Side-chain swaps in a nanobody against a biofilm growth-associated repressor

A protein surface that mixes charged, polar and hydrophobic groups poses a problem for any binder: covering it displaces water, and that cost must be repaid through close packing and well-placed polar partners. Here the surface belongs to a biofilm growth-associated repressor from Kiritimatiellales, possibly one domain of the protein, and the binder is a 112-residue nanobody. All structures and binding outcomes below come from computational prediction, and none has been measured experimentally.

Target sequence: MLIPMATKQTECALDKMAPEFVGQAADMLRLLAHPARLRIVDALNSMGELSVHAITEHLDIAQAATSQHLNQMRRVGLVKAERRGKEVWYSIADARPIALLNCLCNCCERNE

Starting nanobody: EVQLVESGGGLVQAGGSLRLSCVASGISSNLDEAAWYRQPPGNERDWVATIYKDETGYADSVKGRFTVSRDNAKNTLYLQMNSLEPEDTATYYCWDRRNRIWGQGTLVTVSS

Folding the sequences together gives this model.
């Protein structure tokens, strides 16, 4: 295979990472292994901050289910919440899911 | 075909103000799920502000200084930028989520 590489990222070696980092990465991947949570990350990345109401309309699911996803994501530090009047607004608190999504999207576009 | 055209950029001194406009043409209904982004020279595109129906959100760096608004009758999204700082220098892009399109951008330069 002769595909030229314009930029080579630093090679990642899990053996050189602290064990707690590897565990945290696995936990993040486990949580993101849900279509609704991936869509939440995508929506917040696209729109910056969104209310629970707006996220619910975007996902087209029950608000209780949306809130459950957001609470799970908040507890592990992937998103943060801020109350603004009667609504709770969410934003990305951890950039790693955004990088993962960009990698996955780029790989799919290249391998079609 | 739907197009977004930004305007209102230019050179302004620090502490000054500018108002950006983004006019949607074609099938775009009213820019009710839309955002402003900016790309500083040599950097990645950063989220600035969002409008989702009647709700608005802002990046921490612009809160209290920038205001996003929309005029449904004119199919136009606005970004009022006050108290501009040199760090606000960037090409500003309009994003319409419904049609998943970007405008061409309008350059804002803030001199010290």
């Amino acid at each position: 295979m002769l595909i030229p590489m314009a930029t080579k990222q630093t090679e990642c070696a899990l053996d050189k990472m602290a064990p707690e980092f590897v565990g945290q990465a696995a936990d993040m991947l486990r949580l993101l292994a849900h279509p609704a949570r991936l869509r939440i990350v995508d929506a917040l990345n696209s729109m910056g901050e969104l209310s629970v109401h707006a996220i619910t309309e975007h996902l087209d699911i029950a608000q209780a289910a949306t809130s459950q996803h957001l609470n799970q994501m908040r507890r592990v530090g992937l998103v943060k919440a801020e109350r603004r009047g009667k609504e709770v607004w969410y934003s990305i608190a951890d950039a790693r899911p955004i990088a993962l999504l960009n990698c996955l999207c780029n790989c799919c576009e290249r391998n079609e | 075909e739907v197009q977004l055209v930004e305007s209102g950029g230019g050179l302004v001194q620090a502490g000054g103000s500018l108002r950006l406009s983004c006019v949607a043409s074609g099938i775009s209904s009213n820019l009710d799920e839309a955002a402003w982004y900016r790309q500083p020279p040599g950097n990645e595109r950063d989220w600035v502000a969002t409008i989702y129906k009647d709700e608005t959100g802002y990046a921490d760096s612009v809160k209290g200084r920038f205001t996003v608004s929309r005029d449904n009758a004119k199919n136009t999204l606005y970004l009022q930028m006050n108290s501009l700082e040199p760090e606000d220098t960037a090409t500003y892009y309009c994003w319409d989520r419904r049609n998943r399109i970007w405008g061409q951008g309008t350059l804002v330069t803030v001199s010290s």

Residues are numbered sequentially along each chain, with no antibody numbering scheme. Every swap is in the binder, and each trial is made from, and compared with, the best design so far. At first that is the starting nanobody, which the model cannot place on the target with confidence.

Trial 1, T56W in CDR2, is predicted to weaken binding. Tryptophan offers a much larger nonpolar surface than threonine, but neither version settles into a reliable pose, so no contact explains the decline.

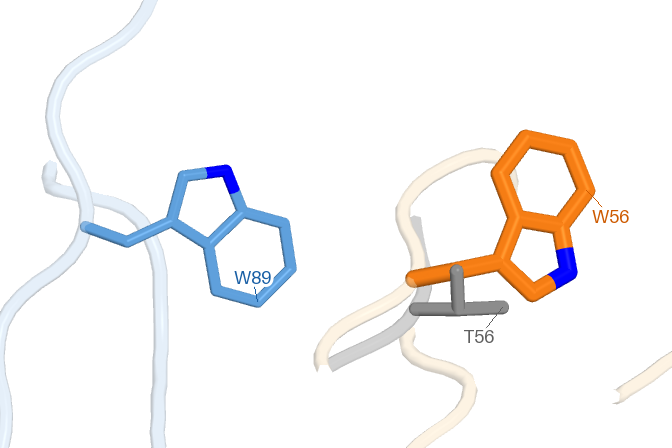
T56W near target Trp89, with the old side chain in gray, the new one in orange and target residues in blue. The close-ups each come from a single predicted structure, whose polar contacts are dashed; some don't hold up in repeat predictions, and the text doesn't count them.

In trial 2, G57R is expected to reduce affinity. The swap puts a long, positively charged side chain at a flexible CDR2 position that had none. The binder's placement stays uncertain, leaving the cause open.

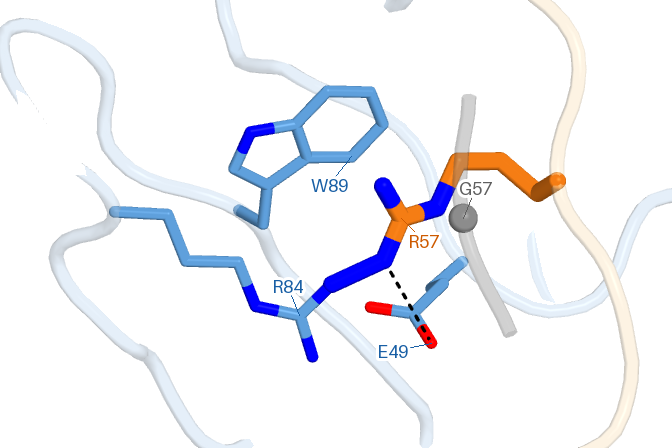
G57R with target Glu49, Arg84 and Trp89.

Trial 3 makes E55D, also in CDR2, and is predicted to weaken binding. Aspartate keeps the negative charge on a shorter side chain, but again there is no dependable interface to interpret.

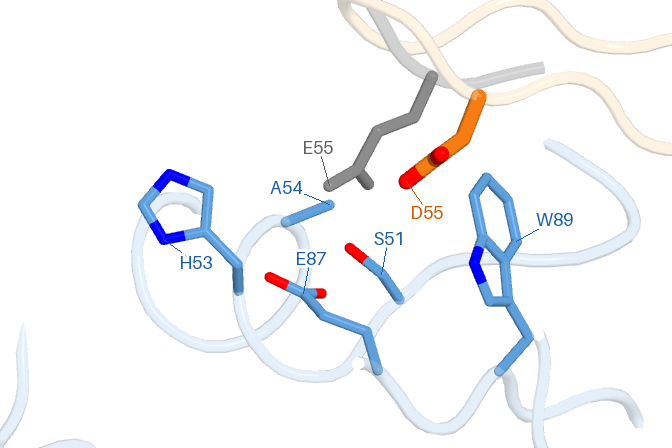
E55D with target Ser51, His53, Ala54, Glu87 and Trp89.

The CDR3 swap R97M, in trial 4, is expected to enhance affinity greatly. A confident pose appears, with binder Met97 resting against target Ala43, Met47 and His58. A flexible, uncharged side chain probably suits this largely nonpolar patch, where burying arginine's charge would be costly. R97M is carried forward.

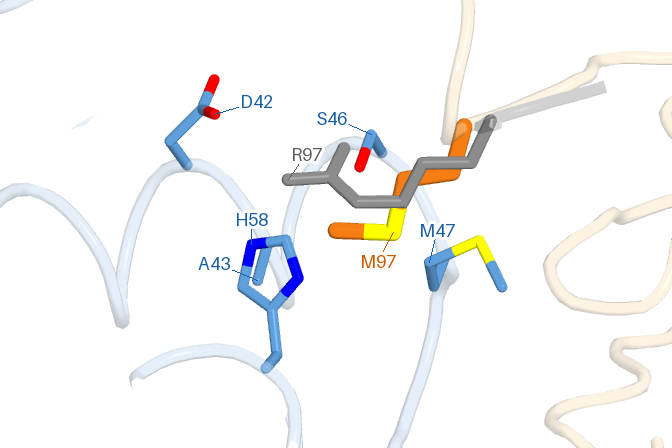
R97M with target Asp42, Ala43, Ser46, Met47 and His58.

Trial 5 combines E55S+M97R and is predicted to weaken binding sharply. Before the swaps, binder Glu55 hydrogen-bonds to target Ser51 and lies against Trp89, while Met97 covers its nonpolar patch. Afterwards the pose is no longer reliable. The return of arginine is a likely cause, given trial 4, but the effect of serine is not isolated.

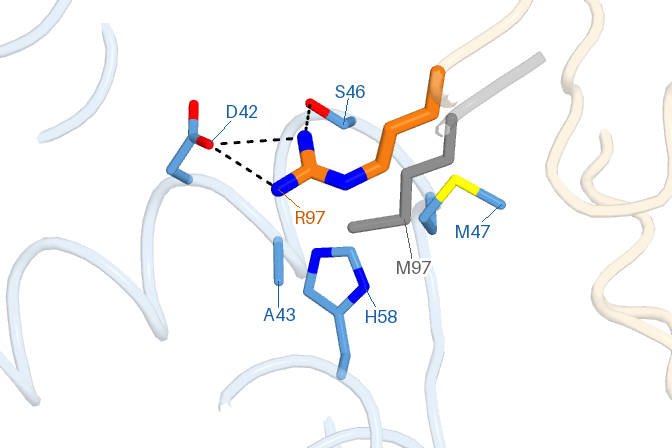
M97R with target Asp42, Ala43, Ser46, Met47 and His58.

For trial 6, the CDR2 pair Y52L+T56D is expected to reduce affinity greatly. Binder Tyr52 had packed against target Leu50, Ala54 and His58 and hydrogen-bonded to the His58 backbone, whereas Thr56 only grazed Trp89. The variant cannot be placed confidently. Tyrosine has more to lose, although this trial alone cannot separate the swaps.

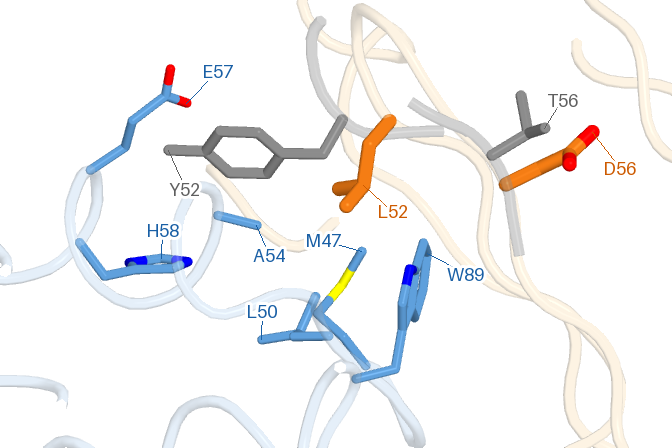
Y52L+T56D with target Met47, Leu50, Ala54, Glu57, His58 and Trp89.

Trial 7 tests Y52L alone, which is predicted to weaken binding severely. The defined pose disappears even with Thr56 intact. Leucine is hydrophobic but lacks tyrosine's flat ring, reach and hydroxyl, suggesting that nonpolar character is not enough here.

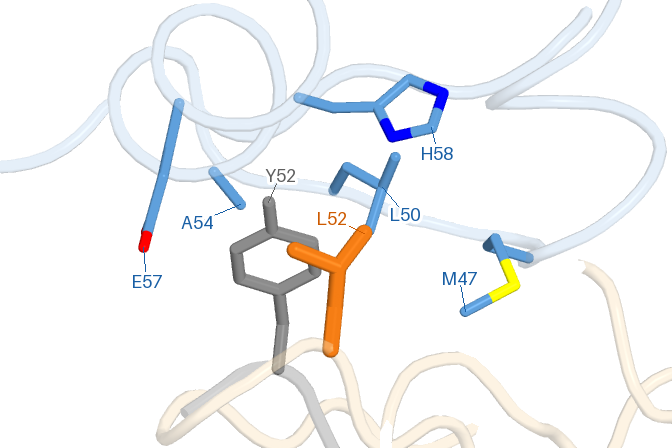
Y52L with target Met47, Leu50, Ala54, Glu57 and His58.

In trial 8, A35L+Y52F is expected to reduce affinity by a large margin. Binder Ala35, in CDR1, had made only glancing contact with target Ser46 and Met47, and the variant has no trustworthy pose. Leucine may crowd that spot, or phenylalanine may suffer for lack of the hydroxyl. The two explanations cannot be told apart.

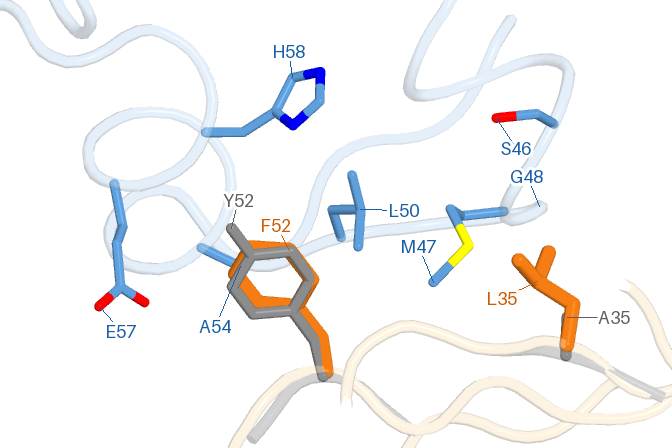
A35L+Y52F laid onto the earlier design's pose, with target Ser46, Met47, Leu50, Ala54 and His58.

With Y52K in trial 9, binding is predicted to weaken greatly. Lysine can donate hydrogen bonds, but it replaces a rigid ring with a flexible, charged chain beside target Leu50 and Ala54. No well-defined complex remains.

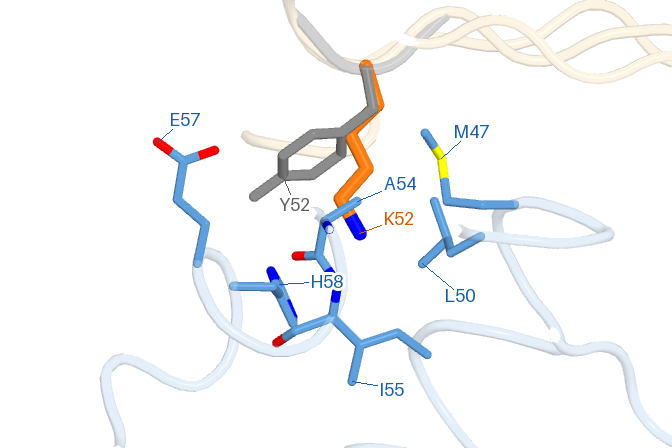
Y52K laid onto the earlier design's pose, with target Met47, Leu50, Ala54, Glu57 and His58.

Trial 10 introduces the opposite charge, Y52E, and is expected to reduce affinity sharply. The model again finds no reliable placement. Since leucine, lysine and glutamate each undo the pose, the likeliest shared cause is the loss of tyrosine's ring packing, perhaps together with its hydrogen bond.

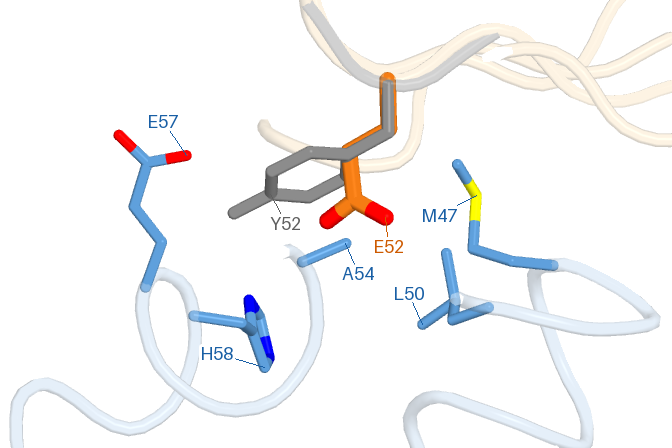
Y52E laid onto the earlier design's pose, with target Met47, Leu50, Ala54, Glu57 and His58.

E55T, in trial 11, is predicted to weaken binding. Threonine keeps the contact with target Trp89 and removes a negative charge close to Glu87, but it loses the hydrogen bond to Ser51. That bond seems to be worth more than relief from the repulsion. Glutamate's length may matter, which would also fit the earlier result with aspartate.

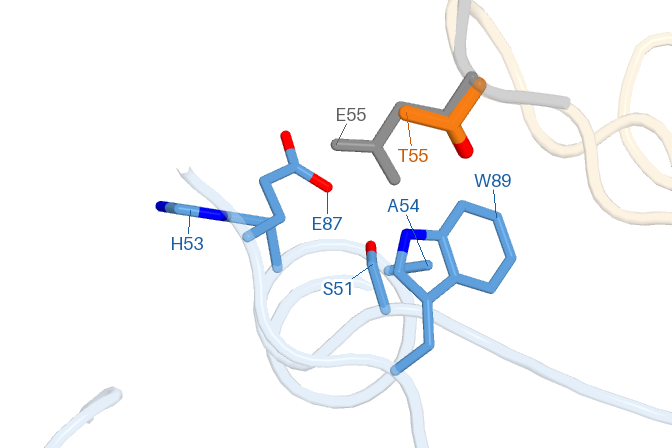
E55T with target Ser51, His53, Ala54, Glu87 and Trp89.

Trial 12 makes the CDR2 swap T50S and is expected to enhance affinity. Like threonine, serine sits against target Met47 and hydrogen-bonds to its backbone. The differences lie elsewhere: binder Tyr52 gains contact with Met47, binder Tyr58 forms a backbone hydrogen bond with target Glu49, and Met97 loses contact with Ala43. Removing a methyl group may let CDR2 settle more snugly. T50S joins R97M in the best design so far.

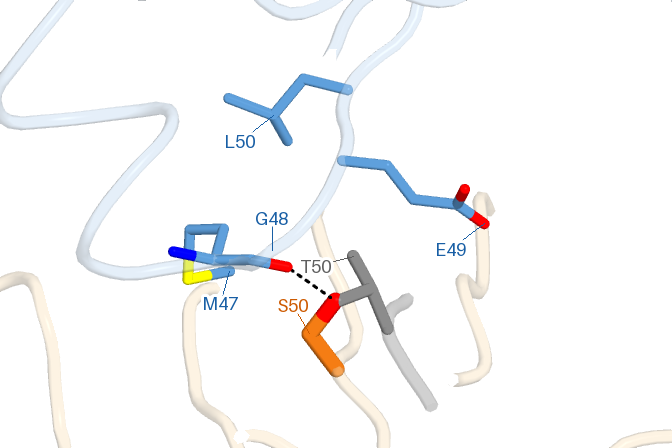
T50S with target Met47, Gly48, Glu49 and Leu50.

In trial 13, the CDR1 pair E33F+A34L is predicted to strengthen binding. Binder Glu33 only brushed target Met47, whereas Phe33 packs against Met47, Leu50, Ala54 and His58. Leu34, like the alanine before it, makes little contact with Met47. Binder Tyr52 shifts from Met47 and Leu50 toward Glu57, and Met97 regains Ala43. An aromatic ring plausibly suits this hydrophobic patch better than a carboxylate, but neither swap is tested alone. Both are carried forward.

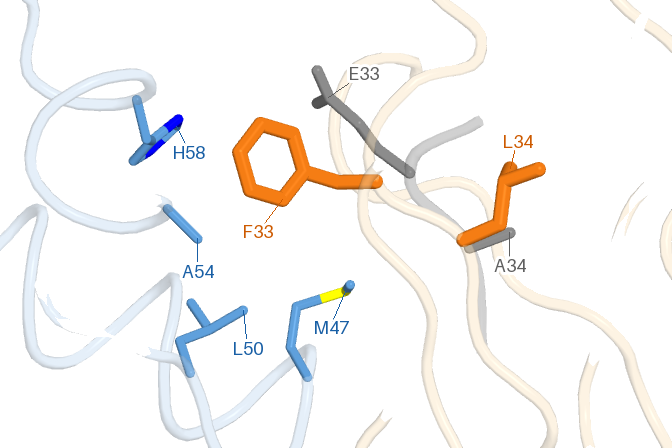
E33F+A34L with target Met47, Leu50, Ala54 and His58.

Trial 14, F33Y+R100Y, is expected to reduce affinity greatly, and the pose becomes uncertain. The first swap adds a hydroxyl to a ring lodged among mostly nonpolar groups. The second, in CDR3, removes the salt bridge between binder Arg100 and target Asp42. Either or both could be responsible.

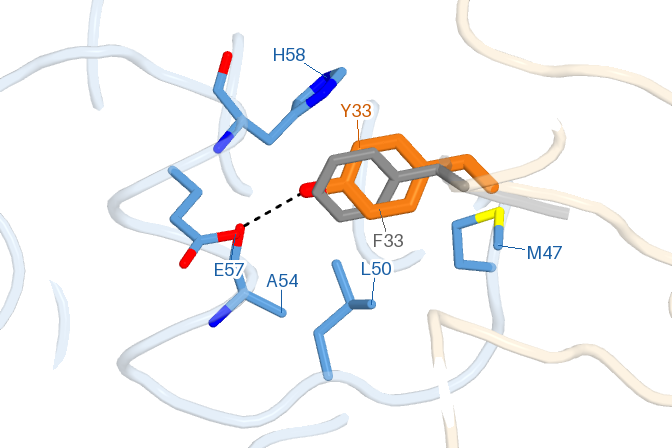
F33Y with target Met47, Leu50, Ala54, Glu57 and His58.

S50F, in trial 15, is predicted to weaken binding severely. Phenylalanine cannot make serine's hydrogen bond to the target Met47 backbone, and its ring probably needs more room than is available. The binder no longer docks with confidence.

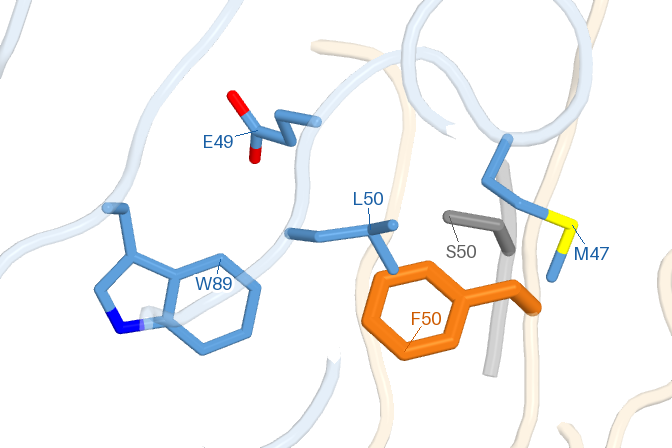
S50F with target Met47, Glu49, Leu50 and Trp89.

Trial 16 places arginine there, S50R, and is expected to reduce affinity greatly. Arginine can donate hydrogen bonds and target Glu49 is nearby, yet the defined pose is lost. Taken with phenylalanine and the preference for serine over threonine, this points to a tight space that suits a small hydroxyl side chain.

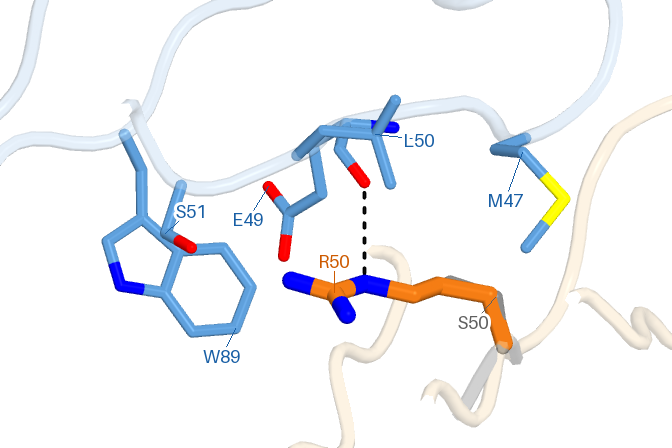
S50R with target Met47, Glu49, Leu50, Ser51 and Trp89.

In trial 17, T56S+Y58Q is predicted to leave binding essentially unchanged. Binder Thr56 had skimmed target Glu49, Arg84 and Trp89, and serine still skims the latter two. Gln58 retains the backbone hydrogen bond with Glu49, which plausibly depends little on the side chain. The pair is not carried forward.

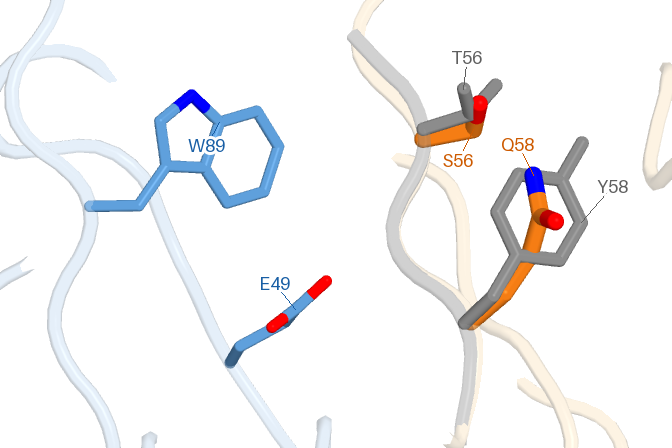
T56S+Y58Q with target Glu49 and Trp89.

The best design overall is that of trial 13, carrying E33F+A34L+T50S+R97M. It has a confidently modelled interface and is predicted to bind far more strongly than the starting nanobody.

Final nanobody: EVQLVESGGGLVQAGGSLRLSCVASGISSNLDFLAWYRQPPGNERDWVASIYKDETGYADSVKGRFTVSRDNAKNTLYLQMNSLEPEDTATYYCWDMRNRIWGQGTLVTVSS

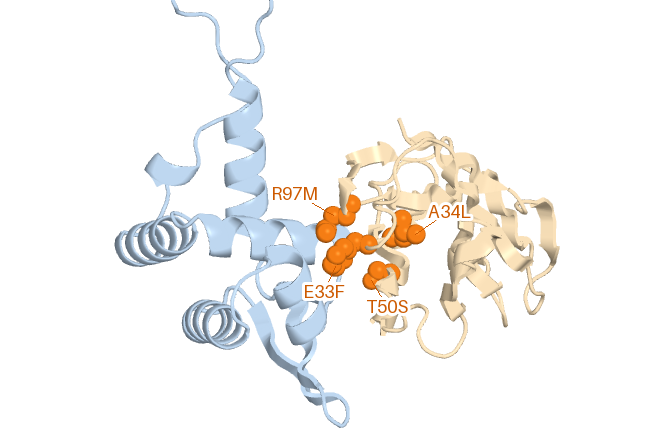
The whole final complex, with the target in pale blue, the binder in pale orange and side chains that differ from the start as orange spheres.

On this target, the predictions favor nonpolar coverage of the helical surface around Met47 and His58, with polar contacts around it. Binder position 97 favors methionine over arginine, against target Ala43, Ser46, Met47 and His58. Phenylalanine at 33, introduced with leucine at 34, covers target Met47, Leu50, Ala54 and His58. Position 52 favors tyrosine, which finishes against target Ala54 and Glu57. Position 50 favors a small serine bonded to the target Met47 backbone, and position 55 a glutamate that reaches target Ser51 despite the nearby Glu87.

Binder Arg100 pairs with target Asp42 and appears worth keeping, though it is never changed alone. Other modelled contacts are untested: framework Tyr37 and Trp47 hydrogen-bond to the target backbone from Asn45 to Met47, binder Trp95 rests on target Ser46, and binder Lys63 sits near the like charge of target Arg84. Positions 56 and 58 tolerate serine and glutamine together. The predictions argue against arginine at 97, bulk at 50, leucine or charged residues at 52, and shorter side chains at 55.